User: The target is an archaeal RNA-binding protein, and the binder is a 94-residue minibinder.

Target: MTDVEKRLKKMALDPSLDITIRVGKSGLTESLISELDSQLRTRNLVKVKVNRGIADVSSLKDELWQKMAENTSSNIILKRGNIAVFHRK

Starting binder: QSSARREREAEYSRAVRALARLVVNELAGVSSLSTARSAQLTVTRRFRSGVRLMRAGGNPAARRGIRELRRIYRTFRRLLRRRARRLLAELRRQ

A model of the two together, with the target as the first chain:
């Protein structure tokens, strides 16, 4: 693990990093992807939470995270429970 | 042999991930009642195909795989129904 990757992961685990995007009853939408893309332009890290009942199967949640990363040209720094943290490549 | 078992489990895992990916992509594309119906048909066909693949195996990995496919499909149906209700409400407001 590179020094940069280690630093990013440490920042992603910091409890002061707020959740600023929540995936709710509408699920994955193009507007959700656009919002993540917009925040990644101005923030080093973006923390996203999937609300309970939306993607309760781990494989579905994994594909959700992957689609979000792919469509915003970002990397997933941390996945834990219903939370993922993204960083622009 | 253990190589054959690993290959079957990999095949089931790929089918589960493929359904999950399809669900994510189809839900993202739902913007109308017409696209909601198309999404339902497409996902249902893939779900049935995956169950059929695994049913032929009749082994514990196949049974676990079918349970995963069913959980993905139930989640899809729930989210699609919610999206369709919102689209209908939006249409009636206009």
């Amino acid at each position: 693990m590179t020094d940069v990757e280690k630093r990013l992961k440490k920042m992603a685990l910091d409890p002061s990093l707020d959740i600023t995007i929540r995936v709710g009853k509408s699920g994955l939408t193009e507007s959700l992807i656009s919002e993540l893309d917009s925040q990644l332009r101005t923030r080093n890290l973006v923390k996203v939470k999937v609300n309970r009942g939306i993607a309760d199967v781990s494989s579905l949640k994994d594909e959700l995270w992957q689609k979000m990363a792919e469509n915003t040209s970002s990397n997933i720094i941390l996945k834990r429970g219903n939370i993922a943290v993204f960083h622009r490549k | 042999q253990s190589s054959a078992r690993r290959e079957r489990e990999a095949e089931y895992s790929r089918a589960v991930r493929a359904l999950a990916r399809l669900v994510v992509n189809e839900l993202a594309g739902v913007s109308s009642l017409s696209t909601a119906r198309s999404a339902q048909l497409t996902v249902t066909r893939r779900f049935r195909s995956g169950v059929r693949l695994m049913r032929a195996g009749g082994n514990p990995a196949a049974r676990r795989g079918i349970r995963e496919l069913r959980r993905i499909y139930r989640t899809f149906r729930r989210l699609l129904r919610r999206r369709a209700r919102r689209l209908l409400a939006e249409l009636r407001r206009q």

How does the binder sit?

Advisor: It uses helices 1 and 3. On helix 1, Ala20, Val23 and Val24 cover the target's surface around Leu60 and Leu64, while Arg21 forms a salt bridge with target Glu63. On helix 3, Ile72, Thr75 and Leu79 meet target Val57, Leu60 and Ile54, and Arg83 hydrogen-bonds to the backbone of target Ser26 and Leu28. All structures and effects on binding here are computed, not measured.

User: What do N25D and R82H do to this parent sequence?

Advisor: Together they are predicted to improve binding. Asp25 turns a hydrogen bond with target Lys67 into a salt bridge. Arg82 only grazed target Lys25, whereas His82 rests against it and hydrogen-bonds to Ser26. Binder Arg21 also gains a salt bridge to target Glu70, though binder Ala28 loosens from target Leu28. Better charge matching may help, but the credit is shared. This mutant becomes the parent sequence.

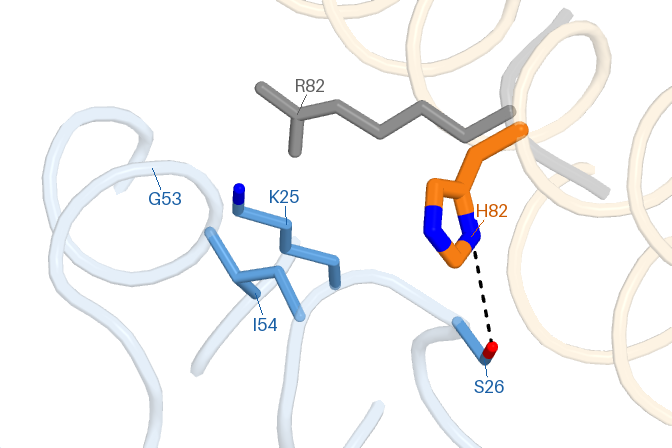
R82H near target Lys25, Ser26, Gly53 and Ile54, with the old side chain gray, the new one orange and target residues blue. Here and below, any dashes link polar atoms that lie close in one sampled model; the text counts only contacts that most of the models share.

User: How about R21Y with R86K?

Advisor: This pair is predicted to impair binding severely. Tyr21 still lies against target Glu63 but, being uncharged, loses the salt bridges to Glu63 and Glu70. Lys86 drops the arginine's hydrogen bond to target Ser26. Either loss could matter, and the parent sequence stays.

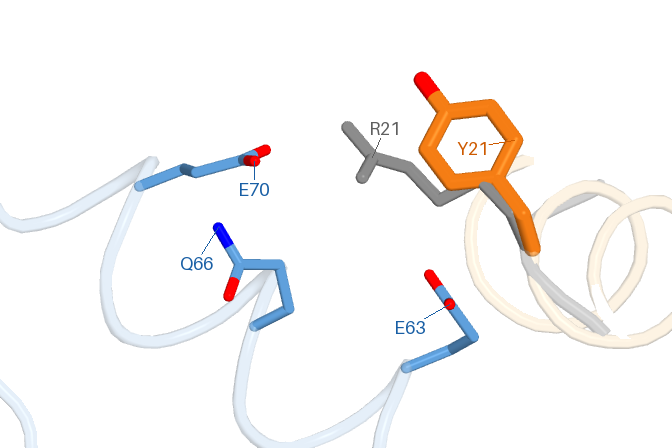
R21Y beside target Glu63, Gln66 and Glu70.

User: And A20G with A28S?

Advisor: These edits are predicted to impair binding. Binder Ala20 nestles against target Ser59, Leu60 and Glu63, and glycine leaves only faint contact. Ser28 remains as peripheral as the alanine. The missing methyl group and glycine's poor helix propensity are plausible causes.

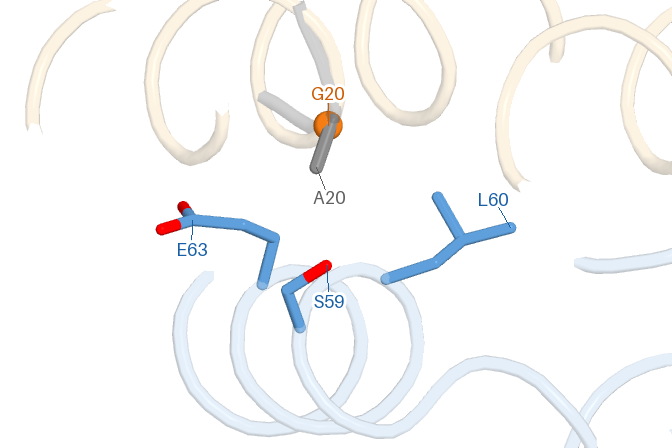
A20G with target Ser59, Leu60 and Glu63.

User: What happens with L27M, E68Q and R86E?

Advisor: The trio is predicted to leave binding about the same. Binder residue 27 skims target Leu28 either way, Gln68 gives up only marginal contacts, and Glu86 keeps the hydrogen bond to target Ser26. That bond apparently needs no positive charge. None of the edits is kept.

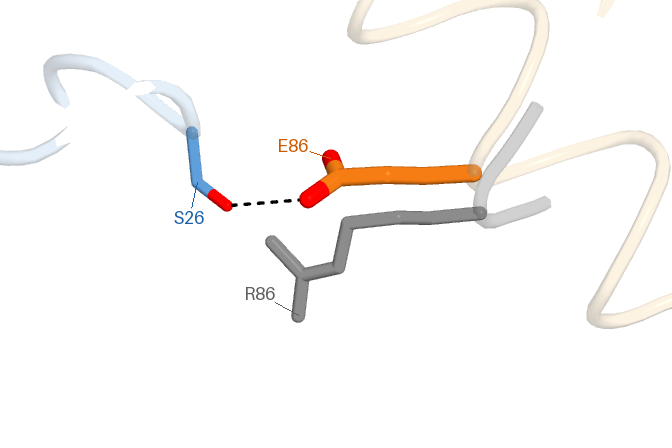
R86E next to target Ser26.

User: What about L27F, A28G and L79D?

Advisor: They are predicted to impair binding sharply. On the binder, Phe27 only brushes the target, Gly28 loses touch, and Asp79 abandons leucine's contact with target Ile54. His82 also slips off target Lys25. A short, charged side chain likely suits the nonpolar Ile54 poorly, though all three edits may contribute.

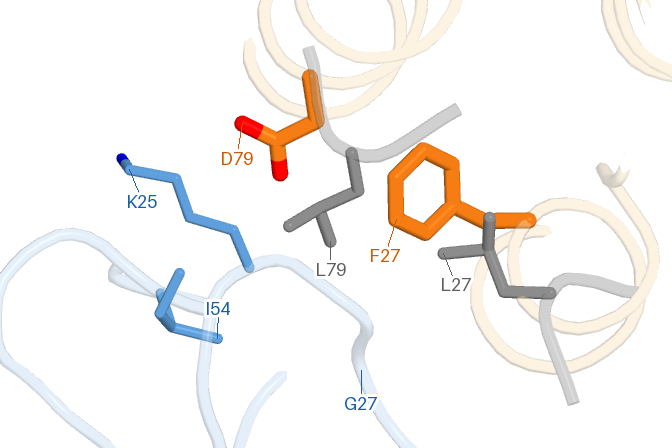
L79D and L27F with target Lys25, Gly27 and Ile54.

User: Suppose the edits are V24Y and L79E.

Advisor: That mutant is predicted to impair binding greatly, and it yields no reliable bound arrangement. In the parent sequence, Val24 fits among target Glu63, Leu64 and Lys67, and Leu79 covers target Ile54. Bulk at one site and charge at the other could each disrupt the fit.

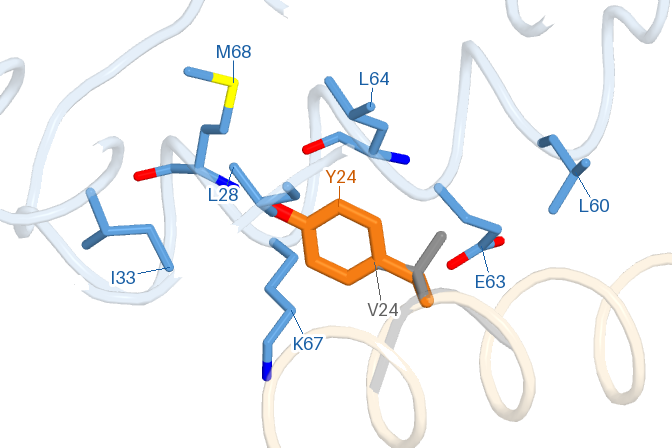
V24Y laid onto the parent's pose, among target Leu28, Ile33, Leu60, Glu63, Leu64, Lys67 and Met68.

User: What does L27M do alone?

Advisor: L27M is predicted to preserve binding. Methionine, like leucine, makes only glancing contact with target Leu28, so the swap changes little at the interface. The parent sequence keeps Leu27.

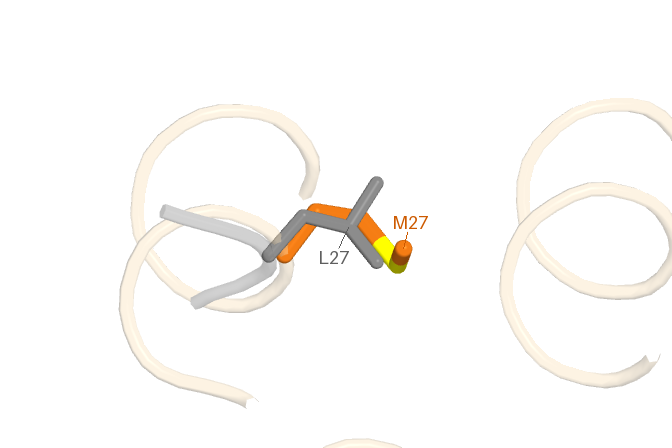
L27M, with no target residue close enough to be drawn.

User: And R21A with L27F?

Advisor: The combination is predicted to impair binding heavily. Ala21 still touches target Glu63 but cannot form salt bridges, while Phe27 merely skirts the target's loop from Lys25 to Gly27. The lost charge is the likelier cause, although phenylalanine is not ruled out.

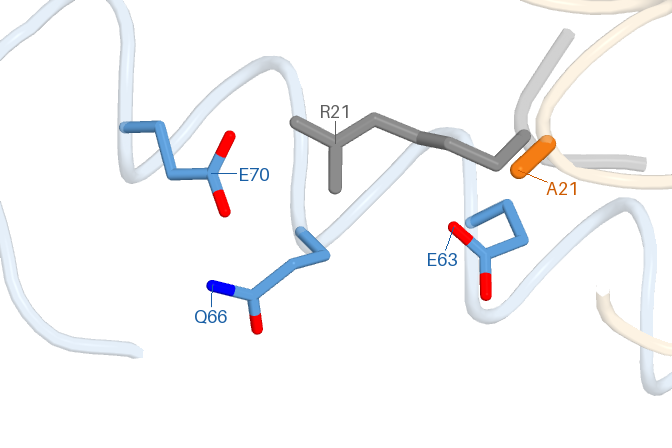
R21A facing target Glu63, Gln66 and Glu70.

User: How does R17L fare?

Advisor: On its own, R17L is predicted to impair binding strongly. Binder Arg17 hardly reaches target Glu63, and leucine sits just as lightly by Ser59 and Glu63. However, binder Arg21 loses its salt bridge to Glu63. Arg17 may therefore support that pairing indirectly or supply useful positive charge nearby.

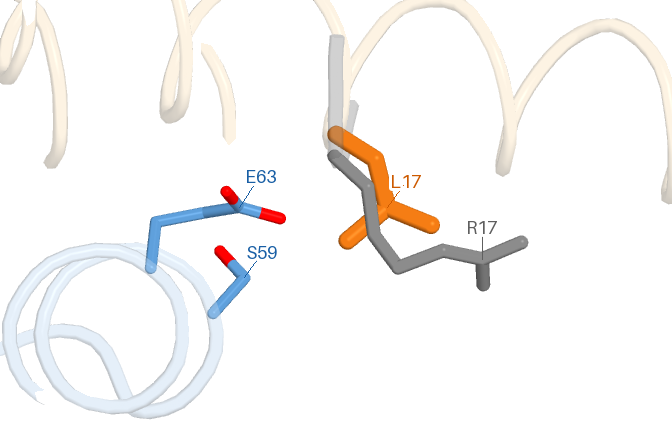
R17L near target Ser59 and Glu63.

User: What of R17K with R21W?

Advisor: These are predicted to impair binding drastically, with no dependable placement of the binder. Lys17 retains a positive charge, but Trp21 puts a large neutral ring where arginine paired with target Glu63 and Glu70. That is a reasonable suspect, though there are no new contacts to confirm it.

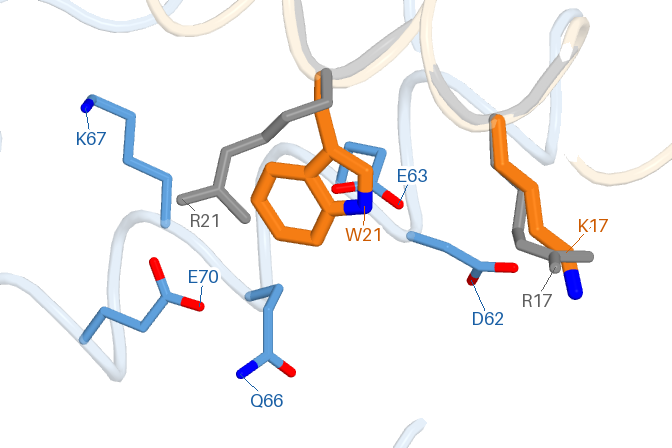
R21W and R17K laid onto the parent's pose, near target Asp62, Glu63, Gln66, Lys67 and Glu70.

User: What does A28V do?

Advisor: A28V is predicted to improve binding. Binder Ala28 falls just short of the target, whereas valine settles against target Leu28, Ile33 and Lys67. Its extra methyl groups seem to fill a mostly nonpolar gap. Val28 joins the parent sequence.

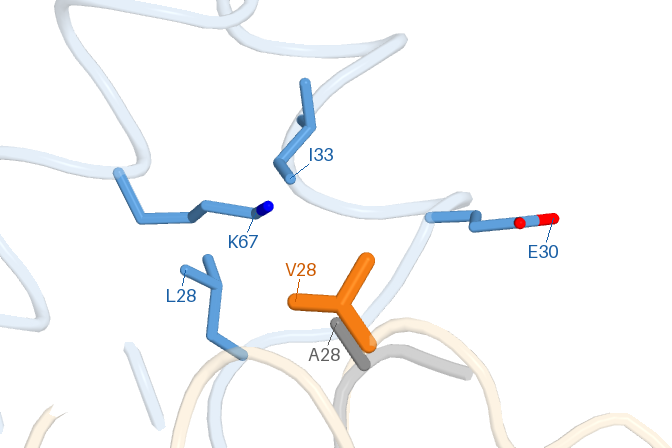
A28V among target Leu28, Glu30, Ile33 and Lys67.

User: And R21E with V28I?

Advisor: This mutant is predicted to impair binding substantially. Glu21 finds a salt bridge with target Lys67, but forfeits those to Glu63 and Glu70 and brings a like charge close to Glu63. Binder Ile28 keeps target Leu28 and Ile33 while losing Lys67. Repulsion probably contributes, so isoleucine cannot be judged separately.

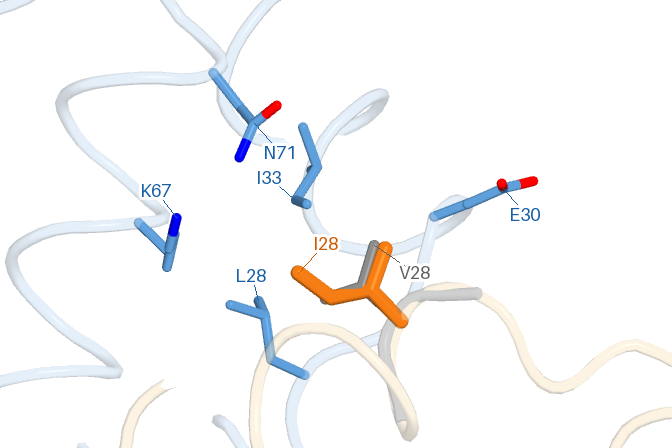
V28I with target Leu28, Glu30, Ile33, Lys67 and Asn71.

User: How about V24I, L27M and L79M?

Advisor: As a group they are predicted to improve binding. Ile24 keeps valine's contacts and adds target Leu60. Met79 extends leucine's coverage of target Gly27 and Ile54 to Ser26, while Met27 stays peripheral. Binder Ile72 and Thr75 gain contact with target Leu60 and Ile54 respectively, and binder Arg83 bonds to the target's Leu28 backbone, though Arg78 releases that of Gly53. Since L27M was neutral alone, fuller packing at 24 or 79 is the likely source. All three enter the parent sequence.

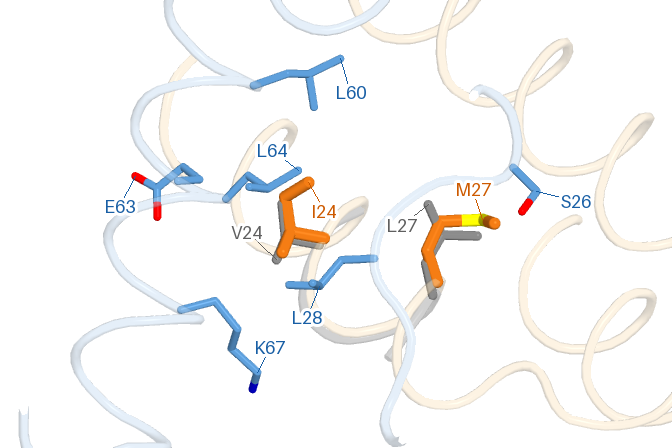
V24I and L27M with target Ser26, Leu28, Leu60, Glu63, Leu64 and Lys67.

User: What happens with R21Y and I24M?

Advisor: They are predicted to impair binding. Tyr21 again lacks the salt bridges to target Glu63 and Glu70. Met24 holds target Leu60, Glu63 and Leu64 but lets go of Lys67. The cost cannot be divided between them.

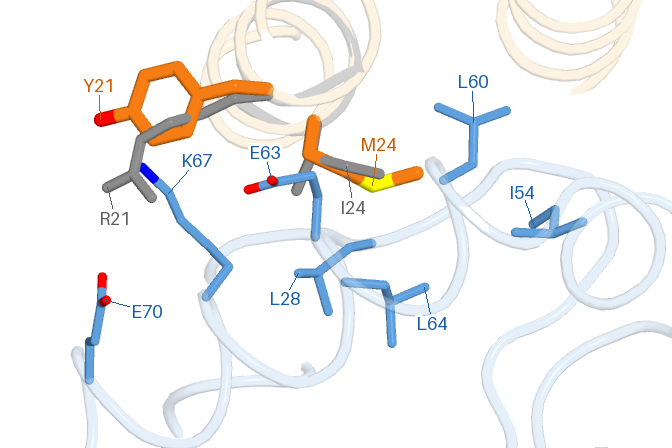
I24M and R21Y with target Leu28, Ile54, Leu60, Glu63, Leu64, Lys67 and Glu70.

User: And F47Y with T75A?

Advisor: Binding is predicted to be roughly unchanged. Binder residue 47, on helix 2, has no lasting contact with the target in either form. Ala75 loosens threonine's fit against target Ile54 and Leu60, and the contacts do not explain why this costs so little. Neither edit is carried forward.

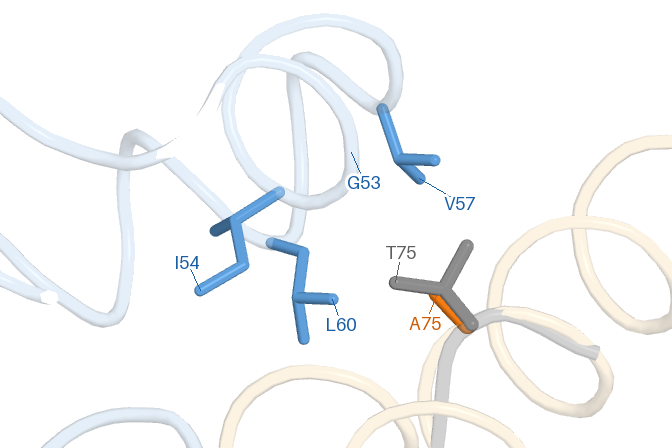
T75A near target Gly53, Ile54, Val57 and Leu60.

User: What does E68F do?

Advisor: E68F is predicted to have little effect on binding. Neither glutamate nor phenylalanine at this helix 3 position engages the target consistently, so the ring presumably has nothing to bury against. Binder Glu68 stays.

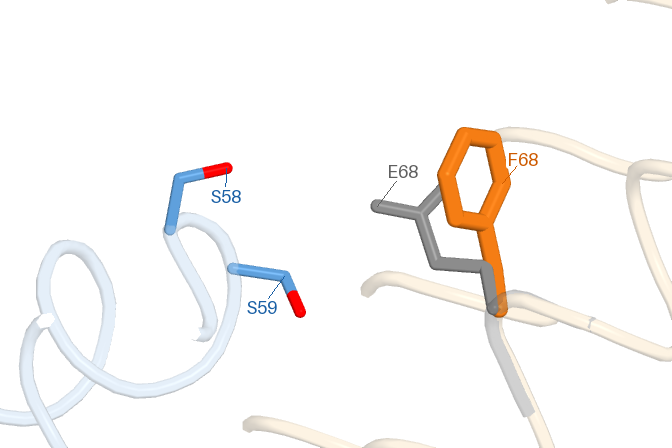
E68F near target Ser58 and Ser59.

User: How about I24Y?

Advisor: I24Y is predicted to impair binding. Tyrosine reaches target Leu28 and hydrogen-bonds to the Leu60 backbone, yet both it and binder Val28 lose contact with target Lys67. The ring may be too bulky here, disturbing the surrounding fit by more than its new contacts repay.

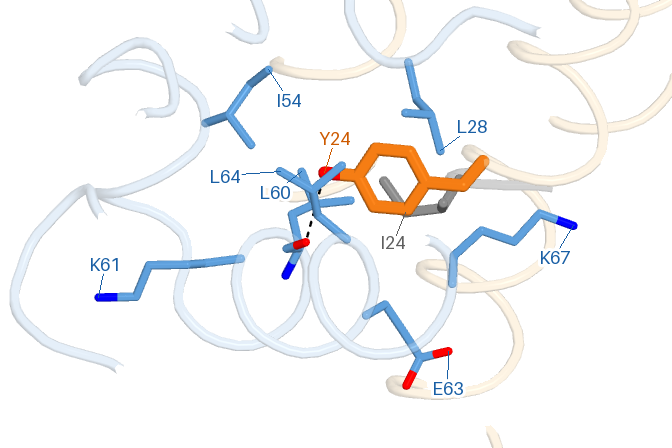
I24Y among target Leu28, Ile54, Leu60, Lys61, Glu63, Leu64 and Lys67.

User: And R21Y, I24Y and R83L together?

Advisor: These edits are predicted to impair binding severely, and no trustworthy complex emerges. They remove the charge of binder Arg21, replace the compact Ile24 and take away Arg83, whose hydrogen bonds to the backbone of target Ser26 and Leu28 a leucine side chain cannot make. Both helices probably lose support.

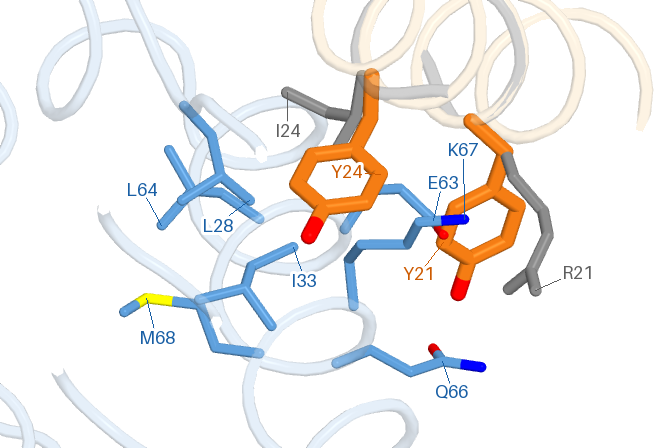
I24Y and R21Y laid onto the parent's pose, with target Leu28, Ile33, Glu63, Leu64, Gln66, Lys67 and Met68.

User: Which design is best overall?

Advisor: It is the one carrying V24I, N25D, L27M, A28V, L79M and R82H. It is predicted to bind far better than the start, and its interface is modelled with confidence.

Final binder: QSSARREREAEYSRAVRALARLVIDEMVGVSSLSTARSAQLTVTRRFRSGVRLMRAGGNPAARRGIRELRRIYRTFRRMLRHRARRLLAELRRQ

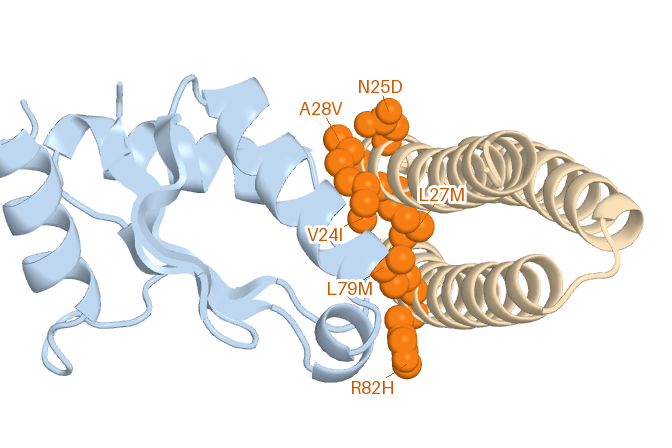
The whole final complex, with the target pale blue, the binder pale orange and side chains that differ from the start as orange spheres.

User: What does this target want from a binder?

Advisor: The predictions favor a close nonpolar fit bordered by matched charges. On binder helix 1, that means Ala20 and Val23 against target Leu60, a branched aliphatic residue such as Ile24 by Leu60 and Leu64, and Val28 against target Leu28 and Ile33. Around these, binder Arg21 pairs with target Glu63 and Glu70, with Arg17 nearby, and binder Asp25 pairs with target Lys67.

On helix 3, they favor Ile72 against target Leu60 and methionine or leucine at 79 over target Ile54. Binder His82, Arg83 and Arg86 provide polar contacts with the target's loop around Ser26. Binder positions 27, 47, 68, 75 and 86 accept some substitutions with little predicted change.

The clearest things to avoid are tyrosine at 24 and leucine in place of Arg17, each unfavorable alone. Replacing Arg21, putting an acid at 79 and using glycine at 20 or 28 also look unfavorable, though that evidence comes only from combined edits.